# Side-chain swaps in an antibody Fv against a bacterial excisionase family DNA binding protein

Target, the excisionase family protein: MRSAPKPASVTIAELAEQWGCSDKTVRRLISSGQLPAYRVGKRLIRILQEDADSFARRIPSAKVVA

Starting Fv, with each chain numbered sequentially: VH: QVQLQQSGPRLVRPSQTLSLTCAISGDSVSSTDAAWSWIRQSPSRGLEWLGRTYYLPRWLNDYAVSVKSRITVNPDTSRNQFTLQLNSVTPEDTALYYCARQNFDDDSISHAFDYWGQGTLVTVSS VL: QSALTQPASVSGSPGQSITISCTGTSSDIRYYNYLSWYQQHPDKAPKVLLYEASKRPSGVSSRFSGSKSGNTASLTISGLQAEDQADYHCSSRASPTDTVFGGGTKLTVL

The predicted pose of the binder on its target:
């Protein structure tokens, strides 16, 4: 976790940046049901920061997929 | 069309809490397509985003680091409005305060502040 | 992250084209599509001119155009008119939580 505060929610691109992984990785976790996400407008997807953090804690060796 | 109407006192004493209200017409404060922000403007600092509230299965907040310890932004769904509370003000908090809608819908004016209130000049003085 | 950098003032004559720059100090600004431009006349609230660096909202004249290269965005106003005299602000994401505005550019129409 960086020293800067995290937002309450993030987009797919923002979470990918935070985790150091590809957008595709985040999308796969959403489509597989492993990571909850919420639709905003027609195509925008947002992820609650608390859900992203909770997911990262559940994957010990792979949760920091840099 | 969306309109934002601001209200609140224009003079606040140092150490007190600055409180402003923004009433929304033409949209809902609980819309999932938008966030509701406060932005202030002063000659020395220009435009400065302070924080926002938005609904994404539940109410969320993001606050600028510079004011995070002193700021609260709350929705009021029954009155279709949102408020700013800024605690422990000093003369450096003297500014023109705006509320604004920040659009989240990527098929329109995405991530921009597309509707603004009329502005409220708040003076912090003893 | 620091504020976005804009020139303090620019000027031009009616009919000319002018460009206002907005330079960020963070690579995050370059990689995301959050850059927007606002026009502000005296004693008025800002009004959005461009979003996603180059897109125009409905009702904004095609005389306003934008581009982005590296960490610098540019607003170009062609066919300059007297009513274009105003302050111009850029805005983007400065950090995970913060939205930031540039210092503003005062445009004078001569």
């Amino acid at each position: 976790m960086r020293s800067a505060p995290k937002p309450a929610s993030v987009t797919i691109a923002e979470l990918a940046e935070q985790w150091g992984c590809s957008d595709k990785t985040v999308r796969r976790l959403i489509s597989s049901g492993q990571l909850p996400a919420y639709r905003v407008g027609k195509r925008l997807i947002r992820i609650l920061q608390e859900d992203a953090d909770s997911f990262a804690r559940r994957i010990p060796s792979a949760k920091v997929v840099a | 069309q969306v309109q934002l109407q601001q209200s609140g006192p224009r003079l606040v004493r140092p150490s007190q809490t600055l409180s402003l209200t923004c009433a929304i017409s033409g949209d809902s404060v609980s819309s999932t397509d938008a966030a509701w922000s406060w932005i202030r403007q002063s000659p020395s600092r220009g435009l400065e985003w302070l924080g926002r509230t938005y609904y994404l299965p539940r109410w969320l907040n993001d606050y600028a680091v510079s004011v995070k310890s002193r700021i609260t932004v709350n929705p009021d769904t029954s009155r279709n409005q949102f408020t700013l509370q800024l605690n422990s003000v000093t003369p450096e908090d003297t500014a023109l305060y705006y509320c604004a809608r920040q659009n989240f819908d990527d098929d329109s004016i995405s991530h921009a502040f597309d509707y603004w209130g009329q502005g409220t000049l708040v003076t912090v003085s003893s | 992250q620091s504020a976005l950098t804009q020139p303090a003032s620019v000027s031009g004559s009616p009919g000319q084209s002018i460009t206002i720059s907005c330079t960020g100090t963070s690579s995050d600004i370059r990689y995301y599509n959050y850059l927007s431009w606002y026009q502000q006349h005296p004693d008025k609230a800002p009004k959005v001119l461009l979003y996603e660096a180059s897109k125009r909202p409905s009702g904004v004249s095609s005389r306003f155009s934008g581009s982005k290269s590296g960490n610098t965005a540019s607003l170009t106003i062609s066919g300059l008119q007297a009513e274009d005299q105003a302050d111009y602000h850029c805005s983007s994401r400065a950090s995970p939580t913060d939205t930031v505005f540039g210092g503003g550019t005062k445009l004078t129409v001569l």

All structures and binding changes were computed, not measured, and reflect how a structure prediction model judged each variant's interface.

## Trial 1: heavy Ile57, Leu105 and Met106

With isoleucine in place of heavy Pro57, leucine in place of heavy Asp105 and methionine in place of heavy Asp106, the design ranked about level with the start, which remained the running best. In CDR-H2, Ile57 lay against target Tyr38 and Leu48 as proline had. In CDR-H3, Leu105 gained packing against target Val40 and Arg46, while Met106 lost aspartate's contacts with target Arg43 and Leu44, including a backbone hydrogen bond. Gain and loss may have cancelled.

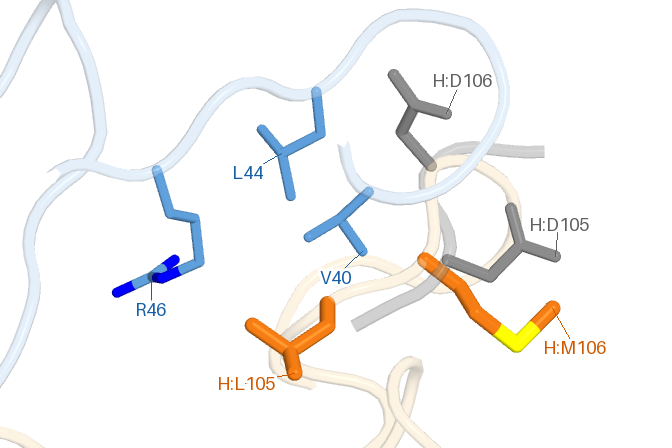
Heavy Met106 and Leu105 (orange) are shown with the overlaid old aspartates (gray) and target Val40, Leu44 and Arg46 (blue). Each close-up shows one of several predicted models, with close polar atoms joined by dashes; the text follows the consensus of the predictions, so the two can differ.

## Trial 2: heavy Val104, light Glu28 and Val32

Valine in place of heavy Phe104, glutamate in place of light Asp28 and valine in place of light Tyr32 together scored far below the running best. The variant could not be placed reliably on the target. Phe104 had rested on target Val40 and Arg46, and Tyr32, in CDR-L1, on the target's helical Ala13, Glu14 and Glu17. Asp28 had no stable contact, so losing one or both rings seemed the likelier cause.

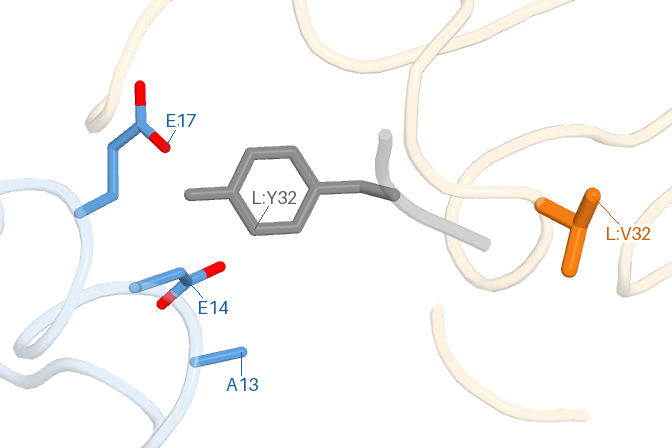
Valine in place of light Tyr32 is overlaid on the earlier pose beside target Ala13, Glu14 and Glu17.

## Trial 3: heavy Glu33

Glutamate in place of heavy Asp33, in CDR-H1, left the ranking essentially unchanged and was not kept. Aspartate had hydrogen-bonded to the backbone of target Gly41, whereas the longer glutamate simply leaned on that residue, suggesting the bond was dispensable.

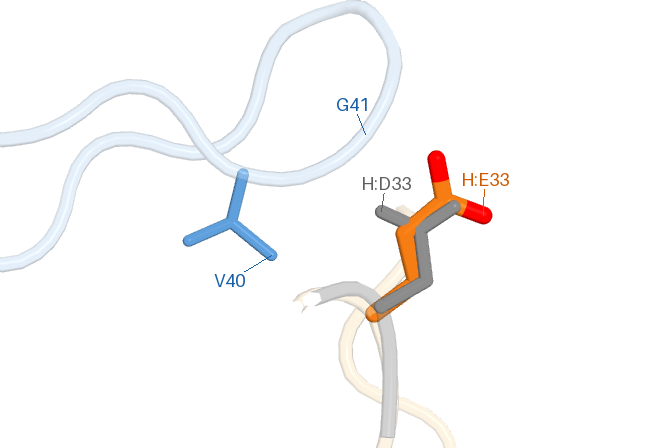
Glutamate in place of heavy Asp33 is shown with target Val40 and Gly41.

## Trial 4: heavy Asn32

Asparagine in place of heavy Thr32 ranked higher and gave a new running best. This CDR-H1 threonine had grazed only target Val40, while asparagine brushed target Arg39, Val40 and Gly41. Its longer, polar side chain may better suit the place where the target's strand turns into a loop, although all these contacts were marginal.

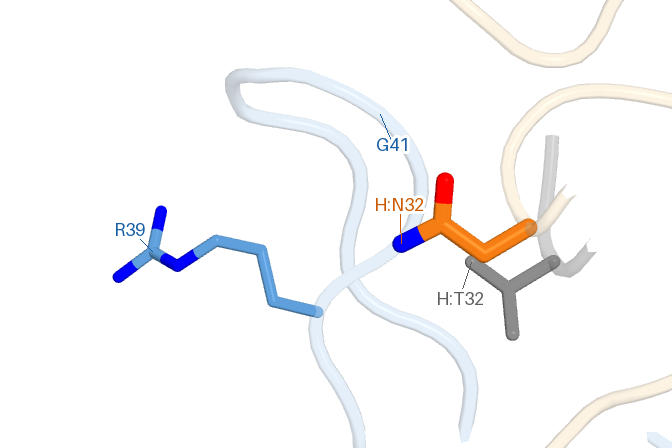
Asparagine in place of heavy Thr32 is shown with target Arg39 and Gly41.

## Trial 5: heavy Lys52, Phe106 and Gly107

Lysine in place of heavy Arg52, phenylalanine in place of heavy Asp106 and glycine in place of heavy Asp107 were computed to be roughly neutral together and were dropped. The first swap moved a positive charge away from target Arg46. However, Phe106 lost hydrogen bonds to the backbone of target Arg43 and Leu44, and Gly107 lost a salt bridge to target Lys42. Either these CDR-H3 contacts mattered little, or reduced repulsion and new packing of heavy Asp105 on target Gly41 compensated.

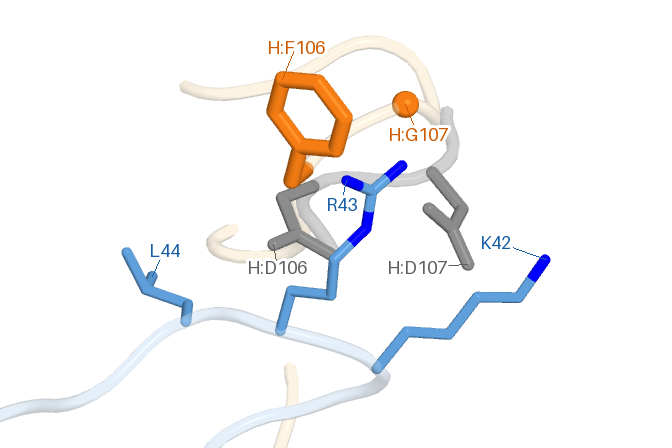
Phenylalanine and glycine in place of heavy Asp106 and Asp107 appear with target Lys42, Arg43 and Leu44.

## Trial 6: heavy Asp56, light Asn96 and Glu97

A variant with aspartate in place of heavy Leu56, asparagine in place of light Pro96 and glutamate in place of light Thr97 ranked far lower than the running best. Its binding position was uncertain. Leu56 had packed against target Tyr38 and Arg46. In CDR-L3, Pro96 had rested on target Pro7, and Thr97 had skimmed target Pro5 through Pro7. Burying a charge where leucine met an aromatic ring could be costly, but that swap was not isolated.

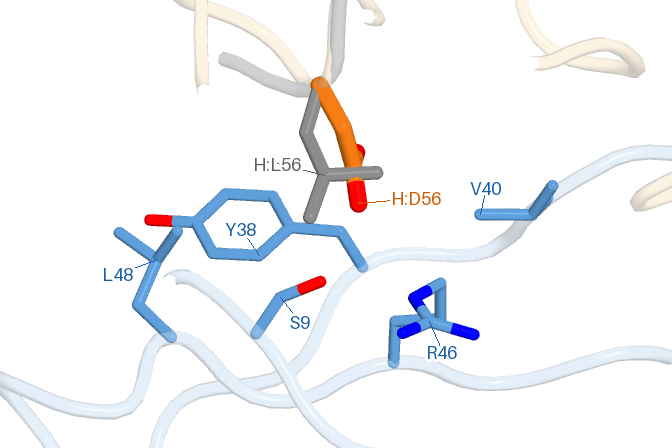
Aspartate in place of heavy Leu56 is overlaid on the earlier pose with target Ser9, Tyr38, Val40, Arg46 and Leu48.

## Trial 7: heavy Gly54 and Leu58, light Asn97

The combination of glycine in place of heavy Tyr54, leucine in place of heavy Arg58 and asparagine in place of light Thr97 was computed to be strongly unfavorable. No dependable complex emerged. Tyr54 had hydrogen-bonded to the side chain and backbone of target Ser9, and Arg58 had formed a salt bridge with target Glu50. Neither replacement side chain can make such bonds, which probably mattered more than Thr97's faint contacts.

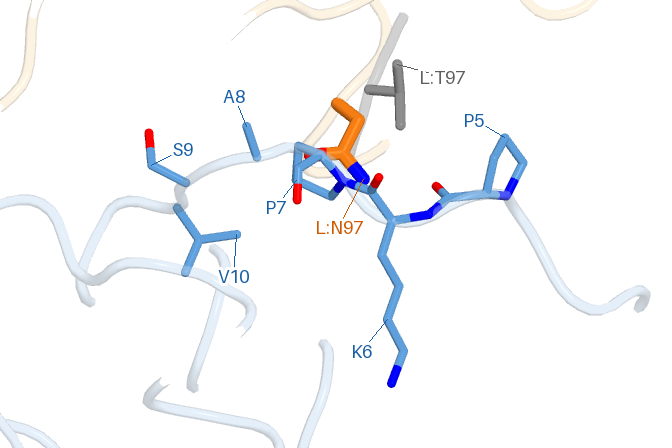
Asparagine in place of light Thr97 is overlaid on the earlier pose beside target Pro5 through Val10.

## Trial 8: heavy Trp57

Tryptophan in place of heavy Pro57 scored far below the running best. Proline had fitted against target Tyr38 and Leu48, but the variant had no well-defined placement. Since isoleucine had preserved those contacts in trial 1, tryptophan's bulk was a more plausible cause than the loss of proline's rigidity.

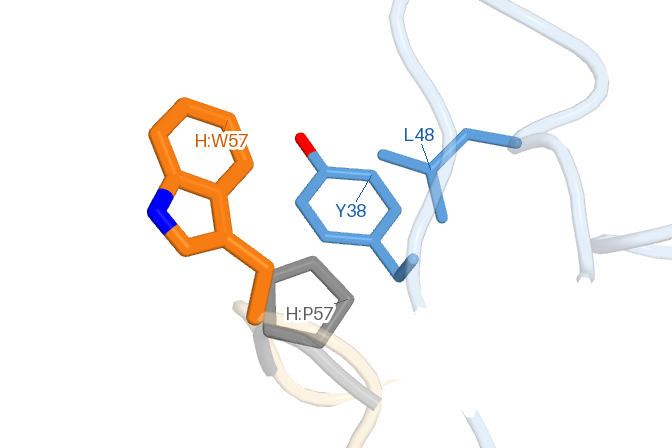
Tryptophan in place of heavy Pro57 is shown with target Tyr38 and Leu48.

## Trial 9: light Glu97

On its own, glutamate in place of light Thr97 ranked higher and joined heavy Asn32 in the running best. The contacts did not explain this. Glutamate gave up threonine's glancing contact with target Pro5 through Pro7, while light Asp28 and Asp98 came near the like charges of target Glu17 and Glu14, respectively. The result did suggest that the fall in trial 6 involved heavy Asp56, light Asn96 or both.

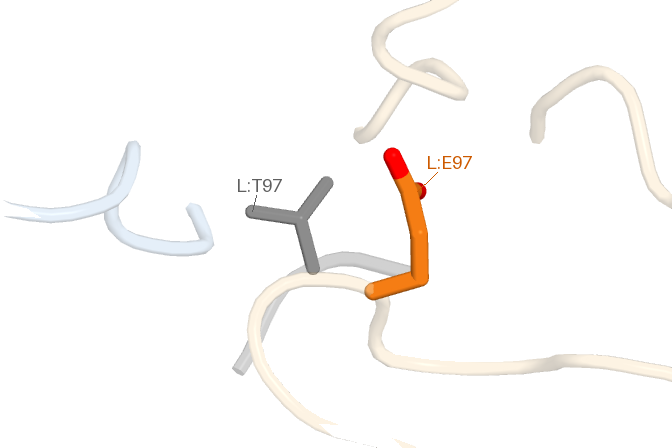
Glutamate in place of light Thr97 is shown with the old binder overlaid and no target residue near enough to draw.

## Trial 10: heavy Leu33, Leu104 and Tyr109

With leucine in place of heavy Asp33, leucine in place of heavy Phe104 and tyrosine in place of heavy Ile109, the design scored above the running best and replaced it. Leu33 settled against target Val40, a nonpolar partner that aspartate had only grazed. Leu104 met target Val40 and Arg46 more loosely than phenylalanine had, and position 109 made no lasting contact before or after.

Elsewhere, light Tyr32 gained a hydrogen bond to the backbone of target Ala13, while losses included a salt bridge between light Arg93 and target Glu14. Covering target Val40 may have helped, but no single swap could be credited.

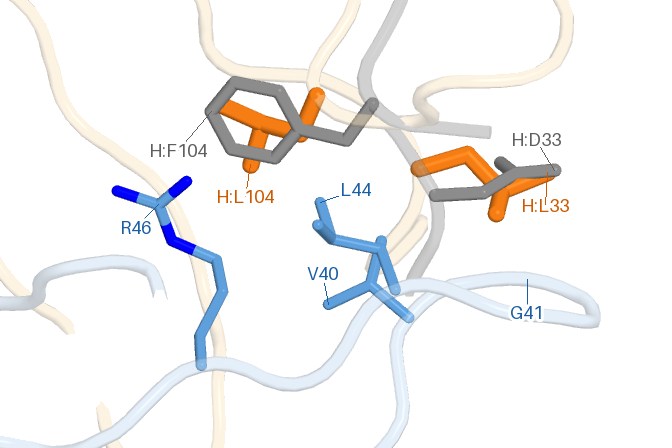
Leucines in place of heavy Phe104 and Asp33 appear with target Val40, Gly41, Leu44 and Arg46.

## Trial 11: heavy Ile104

Isoleucine in place of heavy Leu104 ranked about the same, so leucine stayed. Both isomers made slight contact with target Val40, Leu44 and Arg46. Heavy Asp106 gained hydrogen bonds to the backbone of target Arg43 and Leu44, with no evident benefit.

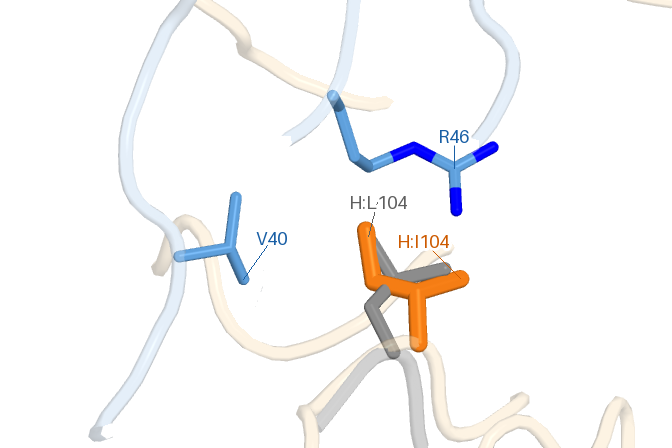
Isoleucine in place of heavy Leu104 is shown with target Val40 and Arg46.

## Trial 12: heavy Val104 and Glu107, light His32

Valine in place of heavy Leu104, glutamate in place of heavy Asp107 and histidine in place of light Tyr32 together ranked far lower. Val104 no longer reached target Arg46, and the salt bridge from position 107 moved from target Arg43 to Arg27. His32 lost all of tyrosine's packing on the target helix and its hydrogen bonds to target Ala13 and Glu17. That loss was a plausible cause, but, as in trial 2, it could not be separated from the effect of heavy Val104.

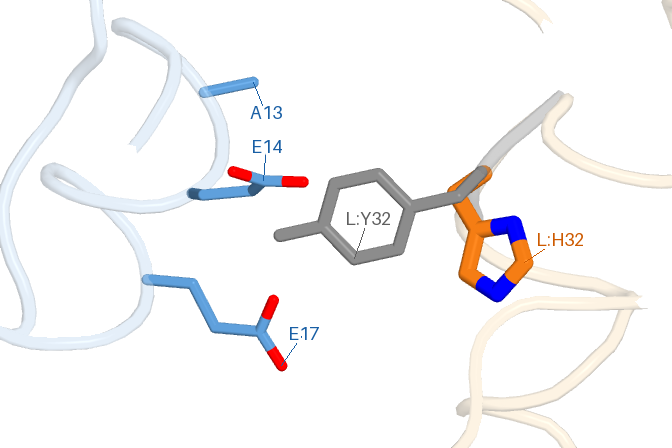
Histidine in place of light Tyr32 is shown with target Ala13, Glu14 and Glu17.

## Trial 13: heavy Val112

Valine in place of heavy Ala112 was computed to be unfavorable. Neither residue made stable contact with the target, yet light Tyr32 lost its hydrogen bond to the backbone of target Ala13. Extra bulk in this part of CDR-H3 may have shifted the neighboring loops.

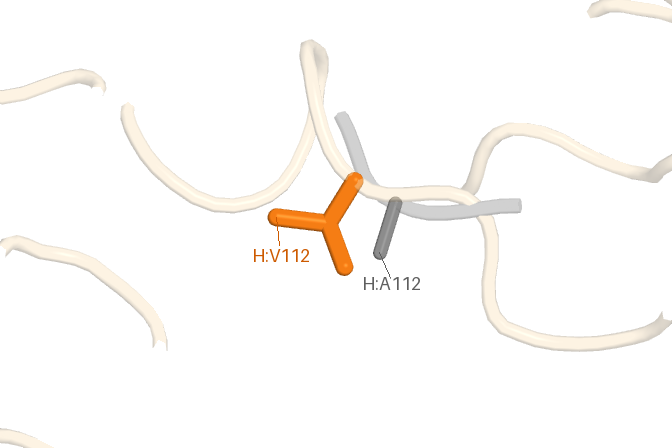
Valine in place of heavy Ala112 appears with no target residue near enough to draw.

## Trial 14: heavy Lys52

Tried alone, lysine in place of heavy Arg52 scored on a par with the running best and was not retained. Arginine's slight contact with target Pro7 disappeared, and light Pro96 gained packing against target Pro5. The arginine apparently offered little that lysine could not.

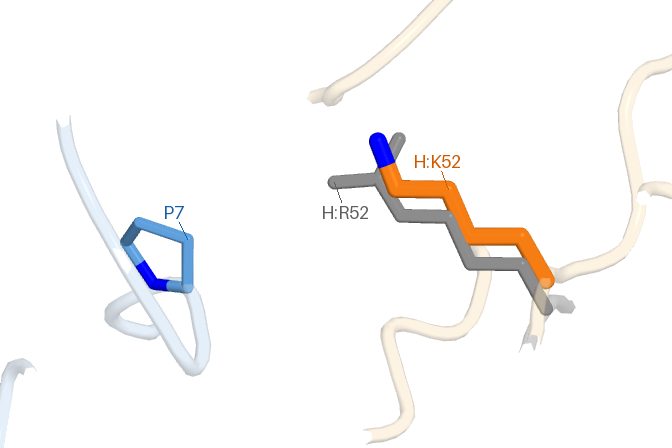
Lysine in place of heavy Arg52 is shown with target Pro7.

## Trial 15: heavy Glu107

Glutamate in place of heavy Asp107 made no appreciable difference to the ranking, and aspartate stayed. The salt bridge to target Arg43 vanished without replacement, so it seemed expendable. This pointed to heavy Val104, light His32 or both as the source of the fall in trial 12.

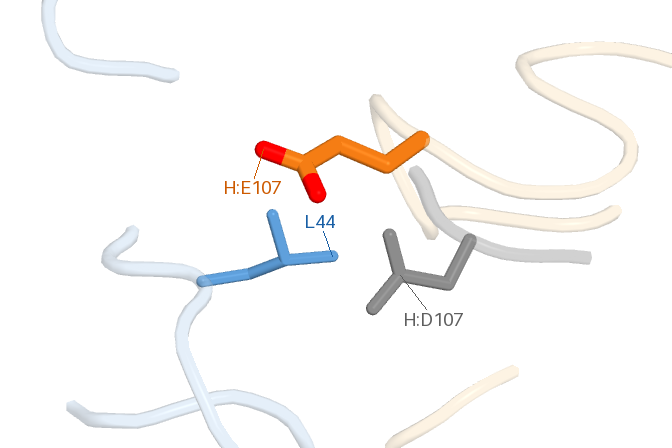
Glutamate in place of heavy Asp107 appears near target Leu44, with the old binder overlaid.

## The overall best design and the target's preferences

The design from trial 10 was the overall best: VH: QVQLQQSGPRLVRPSQTLSLTCAISGDSVSSNLAAWSWIRQSPSRGLEWLGRTYYLPRWLNDYAVSVKSRITVNPDTSRNQFTLQLNSVTPEDTALYYCARQNLDDDSYSHAFDYWGQGTLVTVSS VL: QSALTQPASVSGSPGQSITISCTGTSSDIRYYNYLSWYQQHPDKAPKVLLYEASKRPSGVSSRFSGSKSGNTASLTISGLQAEDQADYHCSSRASPEDTVFGGGTKLTVL

It carried heavy Asn32, Leu33, Leu104 and Tyr109 and light Glu97, ranked far higher than the start, and had a confidently predicted interface.

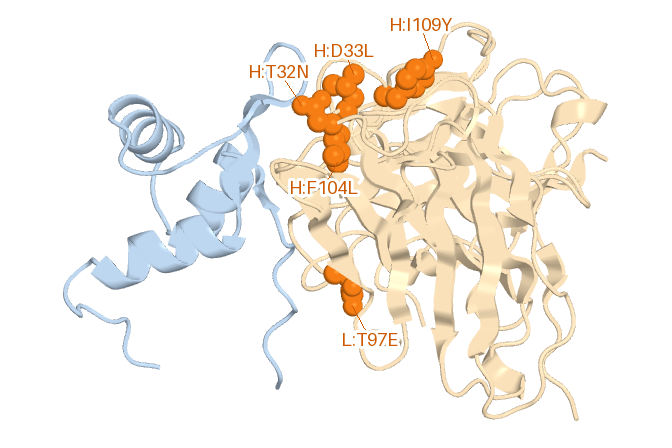
The final complex shows the target in pale blue, the binder in pale orange and the side chains changed from the start as orange spheres.

The predictions favor preserving CDR-H2. That means a hydrogen-bonding tyrosine at heavy 54 for target Ser9, a positive charge at heavy 58 for target Glu50, and modestly sized nonpolar residues at heavy 56 and 57 for the strand surface around target Tyr38. They also favor light Tyr32, whose ring and hydroxyl suit the target helix. Except at heavy 57, this evidence came from combined swaps. Other modelled contacts went untested: heavy Leu60 with target Ala8 and Leu48, heavy Asp62 with target Pro7 and Ala8, light Tyr34 with target Glu14, and light Arg93 with target Glu17.

Around target Val40, the predictions favor asparagine at heavy 32 and, less certainly, leucine at heavy 33 with leucine or isoleucine at heavy 104. Glutamate is preferred at light 97 for unclear reasons, while heavy 52 and 105 to 107 appear tolerant. The predictions argue against tryptophan at heavy 57 and added bulk at heavy 112 and, more tentatively, against an acid at heavy 56, valine at heavy 104 or a smaller residue at light 32.